Designing a minibinder against an SF4 helicase domain-containing protein

Our target was an SF4 helicase domain-containing protein from an unclassified Sporosarcina, possibly just one domain of it: MGKSTYLQQKTLADALGANVYLALYRNSPGDDDEGDEVADYTRLPVTFTTPARKKALMMCENSNIVTFPPKSGGYGTITHVGLRDAEVGGNLLYYAQLKRAIRSTNDKTAVEFLAGELKVSED

The starting binder was 67 residues long: MKEVDGYFAERLPFEDGVLRALVVPVNPDEEPMEMIVAIPDSIEFDSEDDMIRFVIKRHKAFKAANA

Structure prediction before any mutation:
């Protein structure tokens, strides 16, 4: 079975159109949402561009900058991110390994993701 | 180390794709802060000066949002 362009766009829009939060992980959550999420922080809201075809993929990317403030004890070694449907609890929607792990071990460091850093595709 | 808009910034040794910098205020009553910025491939800097100005701009935006 093939997936139509309409369904590729609908899937991204339905998943990422509202109520999306960026979560930080010290290892992969995986398909079953079993990752080691950073403790004692707040997931932050993230918004996405309207899905559009880029090359061979239906794609969108974060349209806002997401800045995690300095926190007591730092964030540790962040290796993965996840997109979730709630600030607390909720469901994992998408996840990915970062291009480069982010190490933050002190309480004077902010961690920021610029617009366009978080790309999501459907095919 | 170049002063921009009341701050100095020093890029720390760090791996590609993630910018890490220490931002040091000229005002001694304000504490230094580190910024780690994940940068998409579509953003390129022409020089170290451009990168430093960029980091200071991000730091000012953060401070403004948390004022």
């Amino acid at each position: 079975m093939g997936k139509s362009t309409y369904l590729q766009q609908k899937t991204l829009a339905d998943a990422l159109g509202a109520n999306v939060y960026l979560a930080l992980y010290r290892n992969s959550p995986g398909d079953d949402d079993e990752g080691d999420e950073v403790a004692d922080y707040t997931r932050l809201p993230v918004t996405f561009t309207t899905p559009a075809r880029k090359k061979a993929l239906m794609m969108c990317e974060n349209s806002n900058i997401v800045t995690f403030p300095p926190k007591s004890g730092g964030y540790g070694t962040i290796t993965h991110v996840g997109l979730r449907d709630a600030e607390v609890g909720g469901n994992l929607l998408y996840y990915a390994q970062l291009k480069r792990a982010i190490r933050s071990t002190n309480d004077k460091t902010a961690v920021e993701f610029l617009a366009g850093e978080l790309k999501v595709s459907e095919d | 180390m170049k002063e921009v808009d009341g701050y100095f910034a020093e890029r720390l040794p760090f791996e590609d794709g993630v910018l890490r910098a220490l931002v040091v205020p000229v005002n001694p009553d304000e504490e230094p802060m580190e910024m780690i910025v994940a940068i998409p491939d579509s953003i390129e800097f022409d020089s170290e000066d451009d990168m430093i100005r960029f980091v200071i701009k991000r730091h000012k935006a953060f401070k403004a949002a948390n004022a």

The site centered on the target's Thr109 to Phe113 strand. The binder's fourth strand lay alongside it, with Glu34, Ile36 and Ala38 making backbone hydrogen bonds from target Lys108 to Leu114. Binder Met33 and Phe62 rested against target Pro70, while acidic binder residues paired with target Lys99, Arg100 and Lys108. Every structure and binding outcome here came from computation, and none was measured.

1. We began by examining V37T, which diminished predicted binding. In the binder's fourth strand, Val37 had touched target Glu112 and Leu114, whereas threonine kept only Leu114. Binder Ala38 also lost its backbone hydrogen bond to Leu114, Ile39 its contact there, and Glu15 its salt bridge to target Arg100. A hydroxyl probably suited this greasy spot poorly, and the starting design remained the running best.

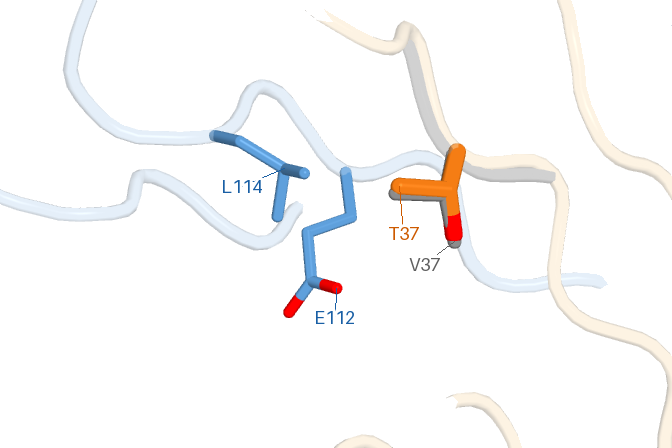
V37T beside target Glu112 and Leu114, with the old side chain gray, the new one orange and target residues blue. In every panel, a dashed line is a polar contact in that particular model; the text counts only contacts that most of the models share.

2. Basically, M35R/H59Y pushed predicted binding far downward. Binder Met35, in the fourth strand, had only grazed target Ala110 and Glu112, and His59, in the helix, had no consistent contact. The candidate could not be placed reliably on the target, and those slight earlier contacts did not explain why. We kept neither mutation.

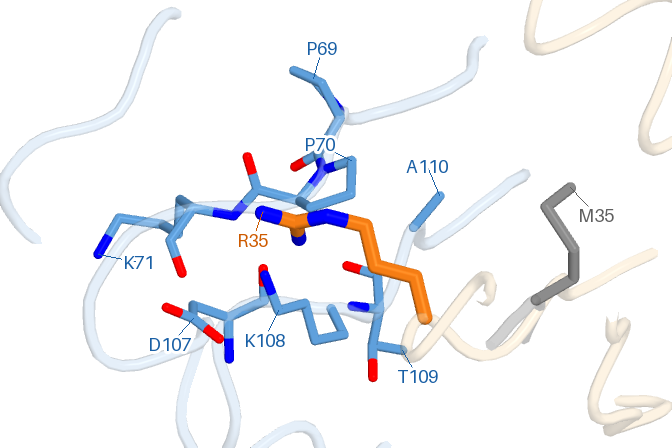
M35R laid onto the earlier design's pose, near target Pro70, Lys108 and Ala110.

3. Under F54L, the modelled interface became stronger. Phe54, in the binder's helix, had leaned on target Leu114, which leucine only brushed. Binder Val37 lost its contact with target Glu112, but Asp16 gained contact and a salt bridge with target Arg100. The smaller side chain may have let the binder settle differently, though the local contact alone did not explain the gain. This became the running best.

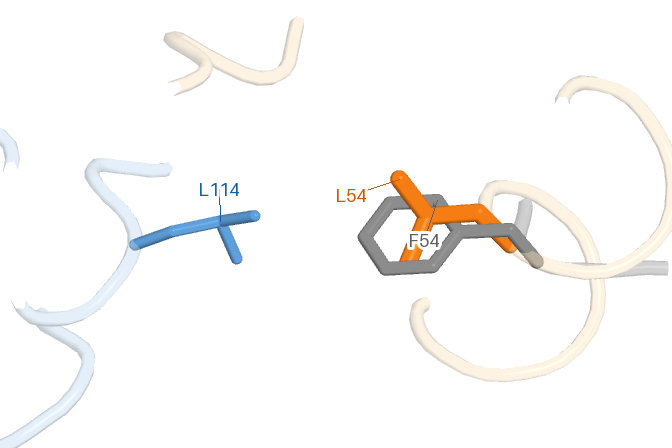
F54L beside target Leu114.

4. Introducing A38L/I39V into the binder raised its predicted affinity. Leu38 kept alanine's backbone bonds and its contacts with target Phe113 and Glu117, and also reached Ile102. Val39, in the following loop, touched target Leu114 as isoleucine had, and binder Ile36 gained target Val111. Fuller hydrophobic packing at position 38 was a plausible cause, although this candidate could not separate the mutations. Both were carried forward.

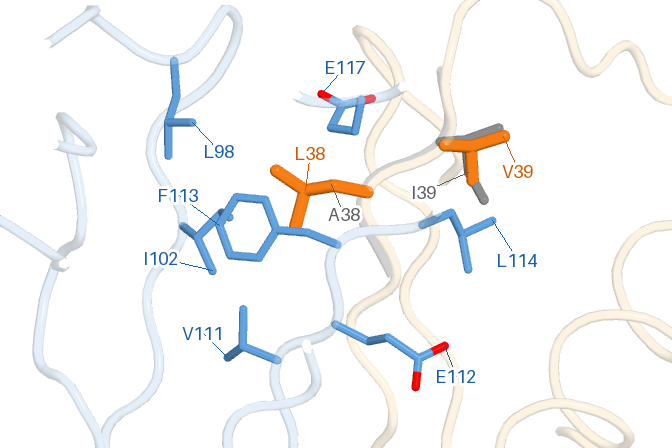
A38L/I39V with target Ile102, Phe113, Leu114 and Glu117.

5. It seemed that R11I, placed in the running best, was inconsequential for predicted binding. Neither arginine nor isoleucine at this binder loop position made lasting contact with the target, so the lost charge presumably had no partner to miss. Arg11 stayed.

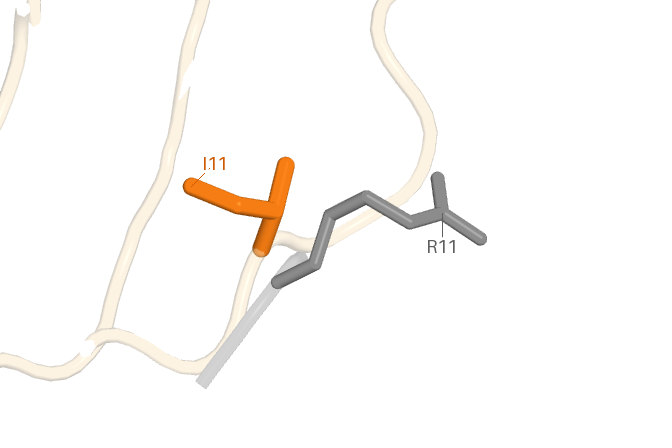
R11I, with no target residue close enough to be drawn.

6. Our note on R20I/M33S was that it seemed to hurt predicted binding badly. Arg20, in the binder's third strand, had hydrogen-bonded to the backbone of target Arg103, which an isoleucine side chain cannot do. Ser33 gave up methionine's contact with target Pro70 and only skimmed Lys108. Binder Glu15 also lost its salt bridge to target Arg100, and both it and Asp16 stopped packing there. Either mutation could have been responsible, and both were dropped.

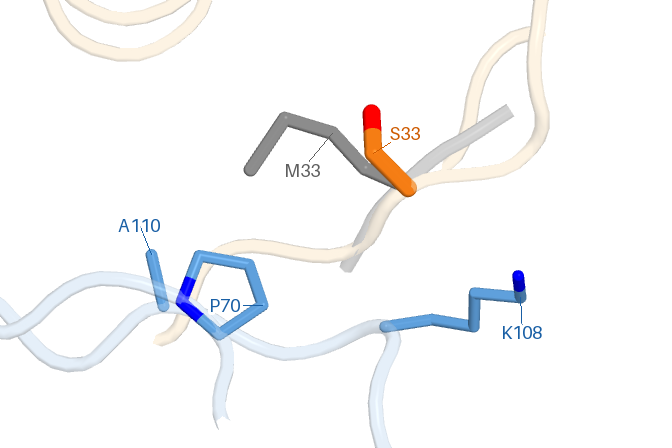
M33S near target Pro70, Lys108 and Ala110.

7. Next we examined D16N/L38D, which greatly diminished predicted binding. Asp16, in a binder loop, had touched target Lys99 and Arg100, forming a salt bridge with the latter, and Leu38 had sat against Ile102, Phe113 and Glu117. No trustworthy complex emerged. Putting a carboxylate beside hydrophobic residues and a glutamate looked costly, but the lost charge at position 16 came with it. We discarded the pair.

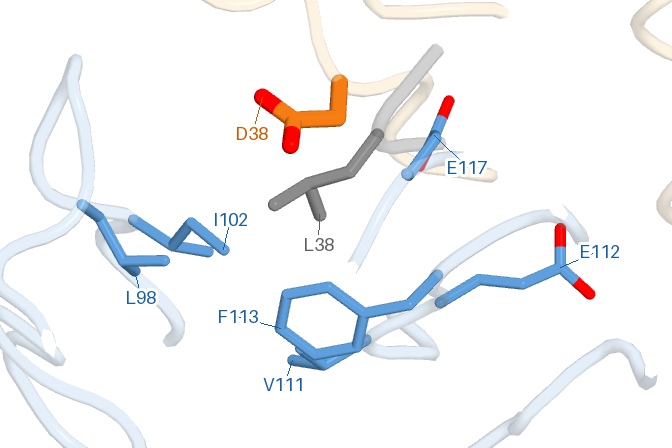
L38D among target Leu98, Ile102, Phe113 and Glu117.

8. In short, L38M/R58W drove computed binding sharply downward. Met38 kept leucine's partners and added target Lys99, whose hydrogen bonds to the backbone of binder Gly17 and Val39 were also new, while Ile36 lost target Val111. In the binder's helix, Trp58 kept only target Leu114, giving up arginine's contact with Ile65 and its salt bridge to Glu112. That lost charge pair was the likelier cause, though it was not tested alone. The running best stood.

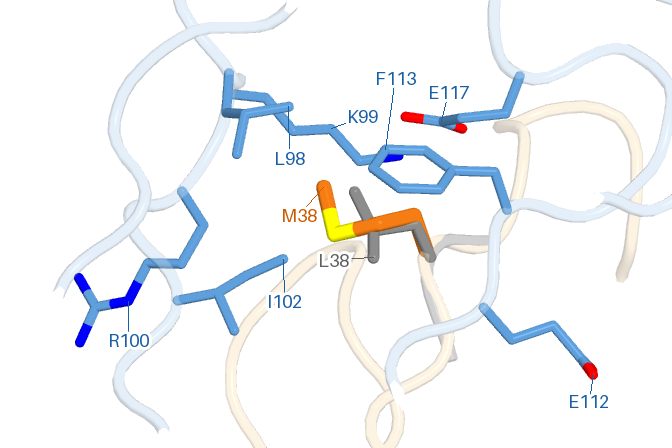
L38M with target Lys99, Ile102, Phe113 and Glu117.

9. With M33A, the modelled interface became much weaker. Met33, early in the binder's fourth strand, had lain against target Pro70, and with alanine the binder found no dependable position. Serine had also lost that contact in candidate 6, so the site appeared to need a long, nonpolar side chain to reach the proline ring. Met33 was retained.

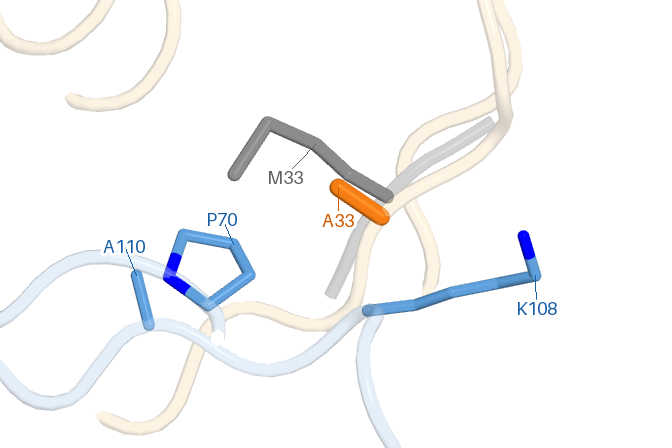
M33A near target Pro70, Lys108 and Ala110.

10. Introducing E34Q/P40N lowered predicted affinity steeply. Binder Glu34 had made backbone bonds to target Lys108 and Ala110, and had touched and hydrogen-bonded to Thr109. Pro40, in the loop after the strand, had rested on target Leu114 and Gly116. The candidate's placement was too uncertain to read. Removing a charge at one end of the strand or a rigid proline at the other could have mattered, and we kept neither change.

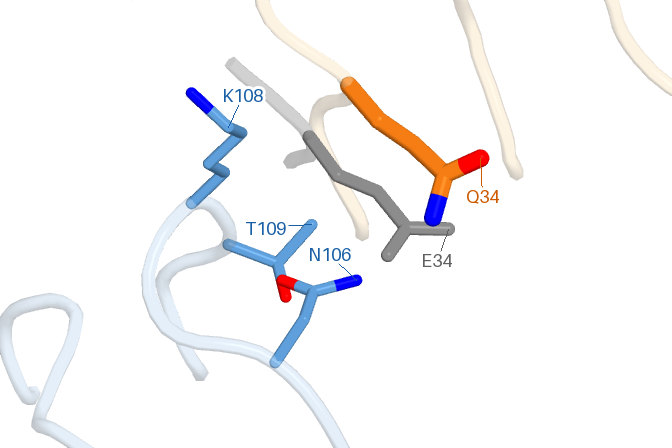
E34Q near target Asn106, Lys108 and Thr109.

11. Placed in the running best, V39I appeared to make no real difference to predicted binding. Both branched side chains touched target Leu114 from the binder's loop. Because this reversed half of candidate 4, it pointed to A38L as the source of that gain. Val39 stayed.

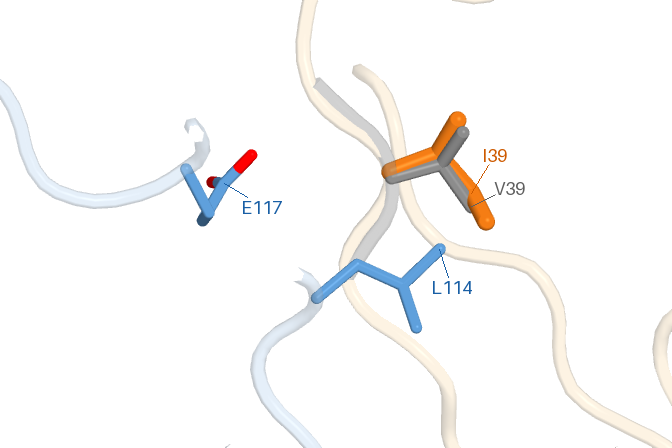
V39I beside target Leu114 and Glu117.

12. The verdict on V37L/L54F was that it seemed to hurt modelled binding. Binder Leu37 touched target Glu112 instead of Leu114, while the restored Phe54 pressed on Leu114 again. Binder Arg58 lost Leu114 and Asp16 lost its packing against target Arg100, although Pro40 gained Glu117. The decline was consistent with undoing candidate 3, so Leu37 could not be blamed separately. Neither was adopted.

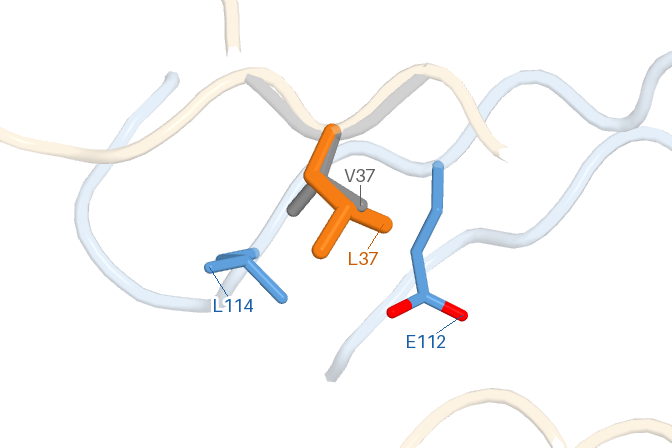
V37L beside target Glu112 and Leu114.

13. Here we examined I36W/L38Y, and predicted binding was greatly diminished. Both strand positions kept their backbone bonds. Trp36 held target Ile102 but traded Thr109 and Val111 for Ala101, while Tyr38 added Leu98 and a hydrogen bond to the Arg100 backbone. Meanwhile binder Asp16 lost its salt bridge to Arg100, and Arg20 its bond to target Arg103. Together, the large rings may have crowded the neighboring strand and loop away from the target. We set them aside.

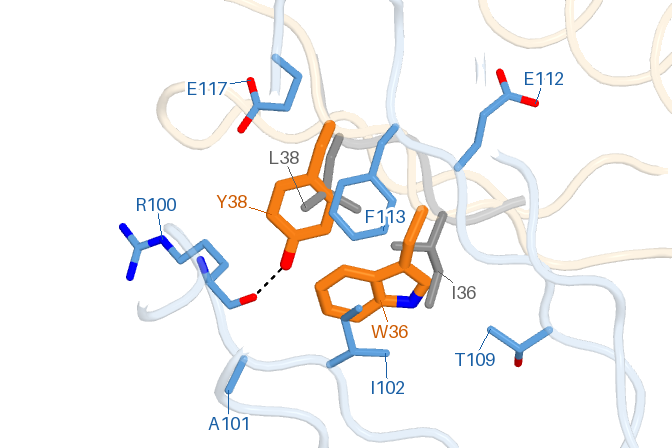
I36W/L38Y with target Arg100, Ala101, Ile102, Thr109 and Phe113.

14. Put simply, E34F sent predicted binding far downward. Binder Glu34 had hydrogen-bonded to target Thr109 while pairing with the target's backbone, and phenylalanine left no credible arrangement of the complex. An aromatic ring was presumably a poor match for the polar surroundings of target Asn106, Lys108 and Thr109. Glu34 remained.

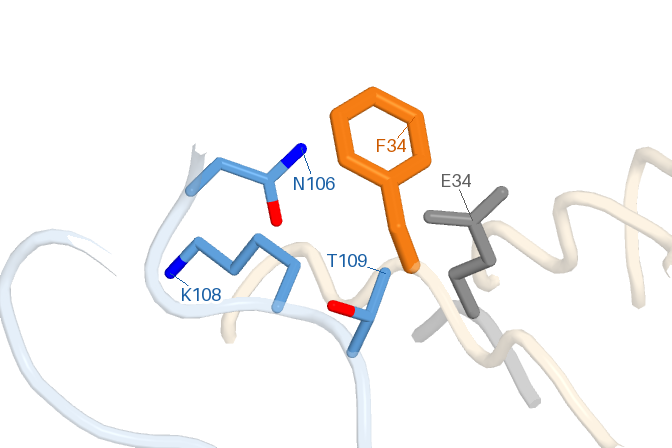
E34F near target Asn106, Lys108 and Thr109.

15. Under P13S, the computed interface became stronger. Neither proline nor serine at this position in the binder's second strand had a persistent target contact, so contacts did not explain the result. Serine restores a backbone NH, which might have steadied the strand leading to Glu15 and Asp16. This became the running best.

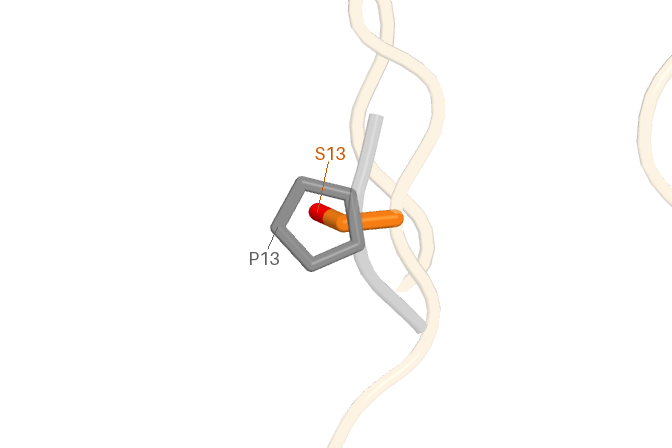
P13S, with no target residue close enough to be drawn.

16. Introducing E34D/P40I cut predicted affinity sharply. Binder Asp34 kept glutamate's backbone bonds and its interactions with target Thr109. Ile40 left target Leu114 and Gly116, instead touching Glu117 and making a backbone hydrogen bond to it, and binder Asp16 gained target Lys99. The contact changes pointed toward the loss of proline, but the shorter acid could not be cleared. Both were dropped.

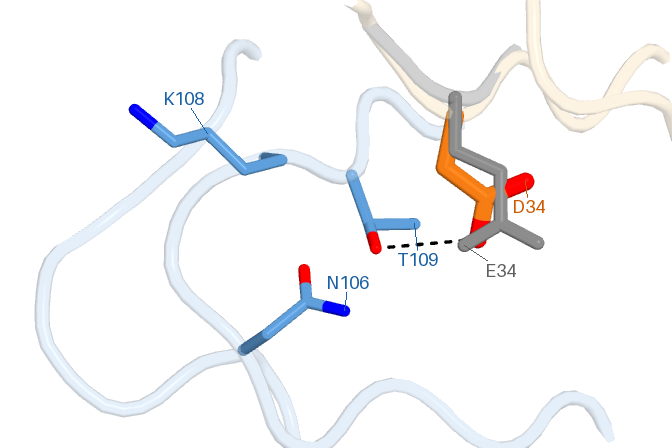
E34D near target Asn106, Lys108 and Thr109.

17. It seemed that V37M, in the running best, was of little consequence for predicted binding. Methionine touched target Leu114 as valine had, and binder Pro40 gained target Glu117. Set against threonine's result, this suggested that nonpolar character mattered more here than exact shape. Val37 stayed.

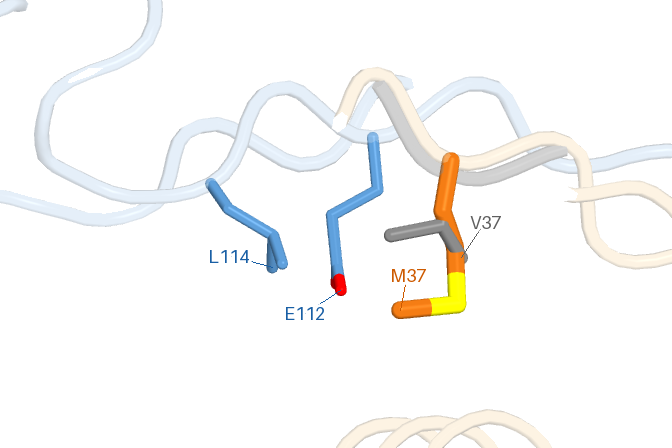
V37M beside target Glu112 and Leu114.

18. Our note on D16Y was that it seemed not to matter for predicted binding. Tyrosine gave up the binder loop's salt bridge to target Arg100 but lay against both Lys99 and Arg100, while binder Glu15 lost its packing on Arg100. Contact with those long side chains may have compensated for the charge, which also made L38D the likelier problem in candidate 7. Asp16 stayed.

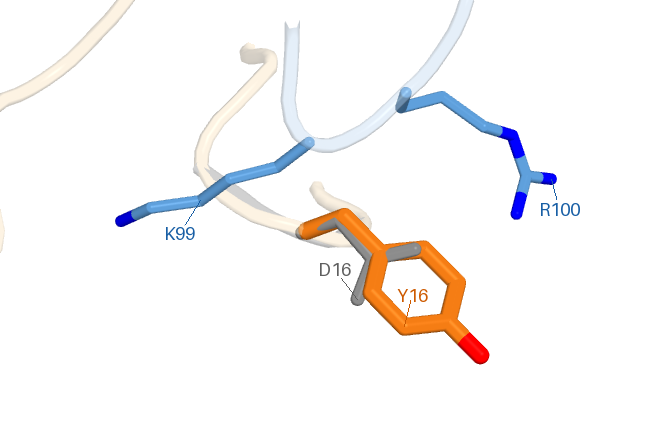
D16Y beside target Lys99 and Arg100.

The best design overall was candidate 15, carrying P13S/A38L/I39V/F54L. It was predicted to bind far better than the start, with a confidently modelled interface: MKEVDGYFAERLSFEDGVLRALVVPVNPDEEPMEMIVLVPDSIEFDSEDDMIRLVIKRHKAFKAANA

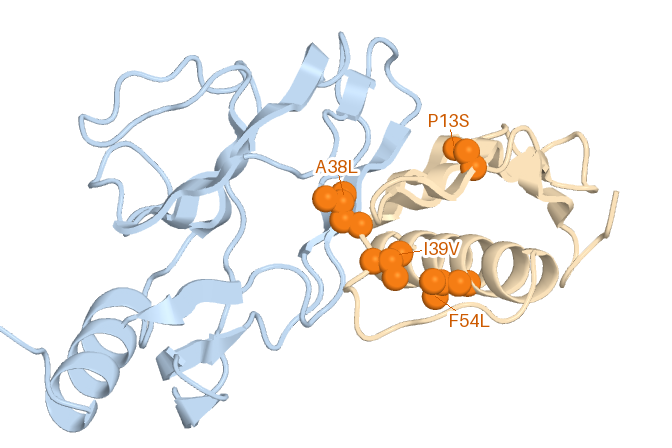
The whole final complex, with the target pale blue, the binder pale orange and side chains that differ from the start as orange spheres.

So what did this target want? The predictions favored a binder strand paired with target Lys108 to Leu114 through positions 34, 36 and 38. Along it, they favored methionine at 33 to reach target Pro70, glutamate at 34 beside Thr109, and medium-sized aliphatic side chains, Ile36 and Leu38, against Ile102. Target Leu114 was suited by valine or methionine at binder position 37 and valine or isoleucine at 39. Leucine was preferred to phenylalanine at 54, and serine to proline at 13.

Around that core, the favored design kept Pro40 on target Leu114 and Gly116, Arg58 paired with Glu112, and Arg20 bonded to the Arg103 backbone, although these were only changed in pairs. Binder Phe62 by target Pro70, and the acids Glu15, Glu31 and Asp41 facing target Arg100, Lys108 and Lys99, were never varied. Position 16 accepted aspartate or tyrosine.

The predictions argued most directly against shortening Met33, placing an aromatic ring at 34 or putting a polar threonine at 37. Less certainly, they discouraged an acid at 38, large rings at 36 and 38 together, and the M35R/H59Y pair.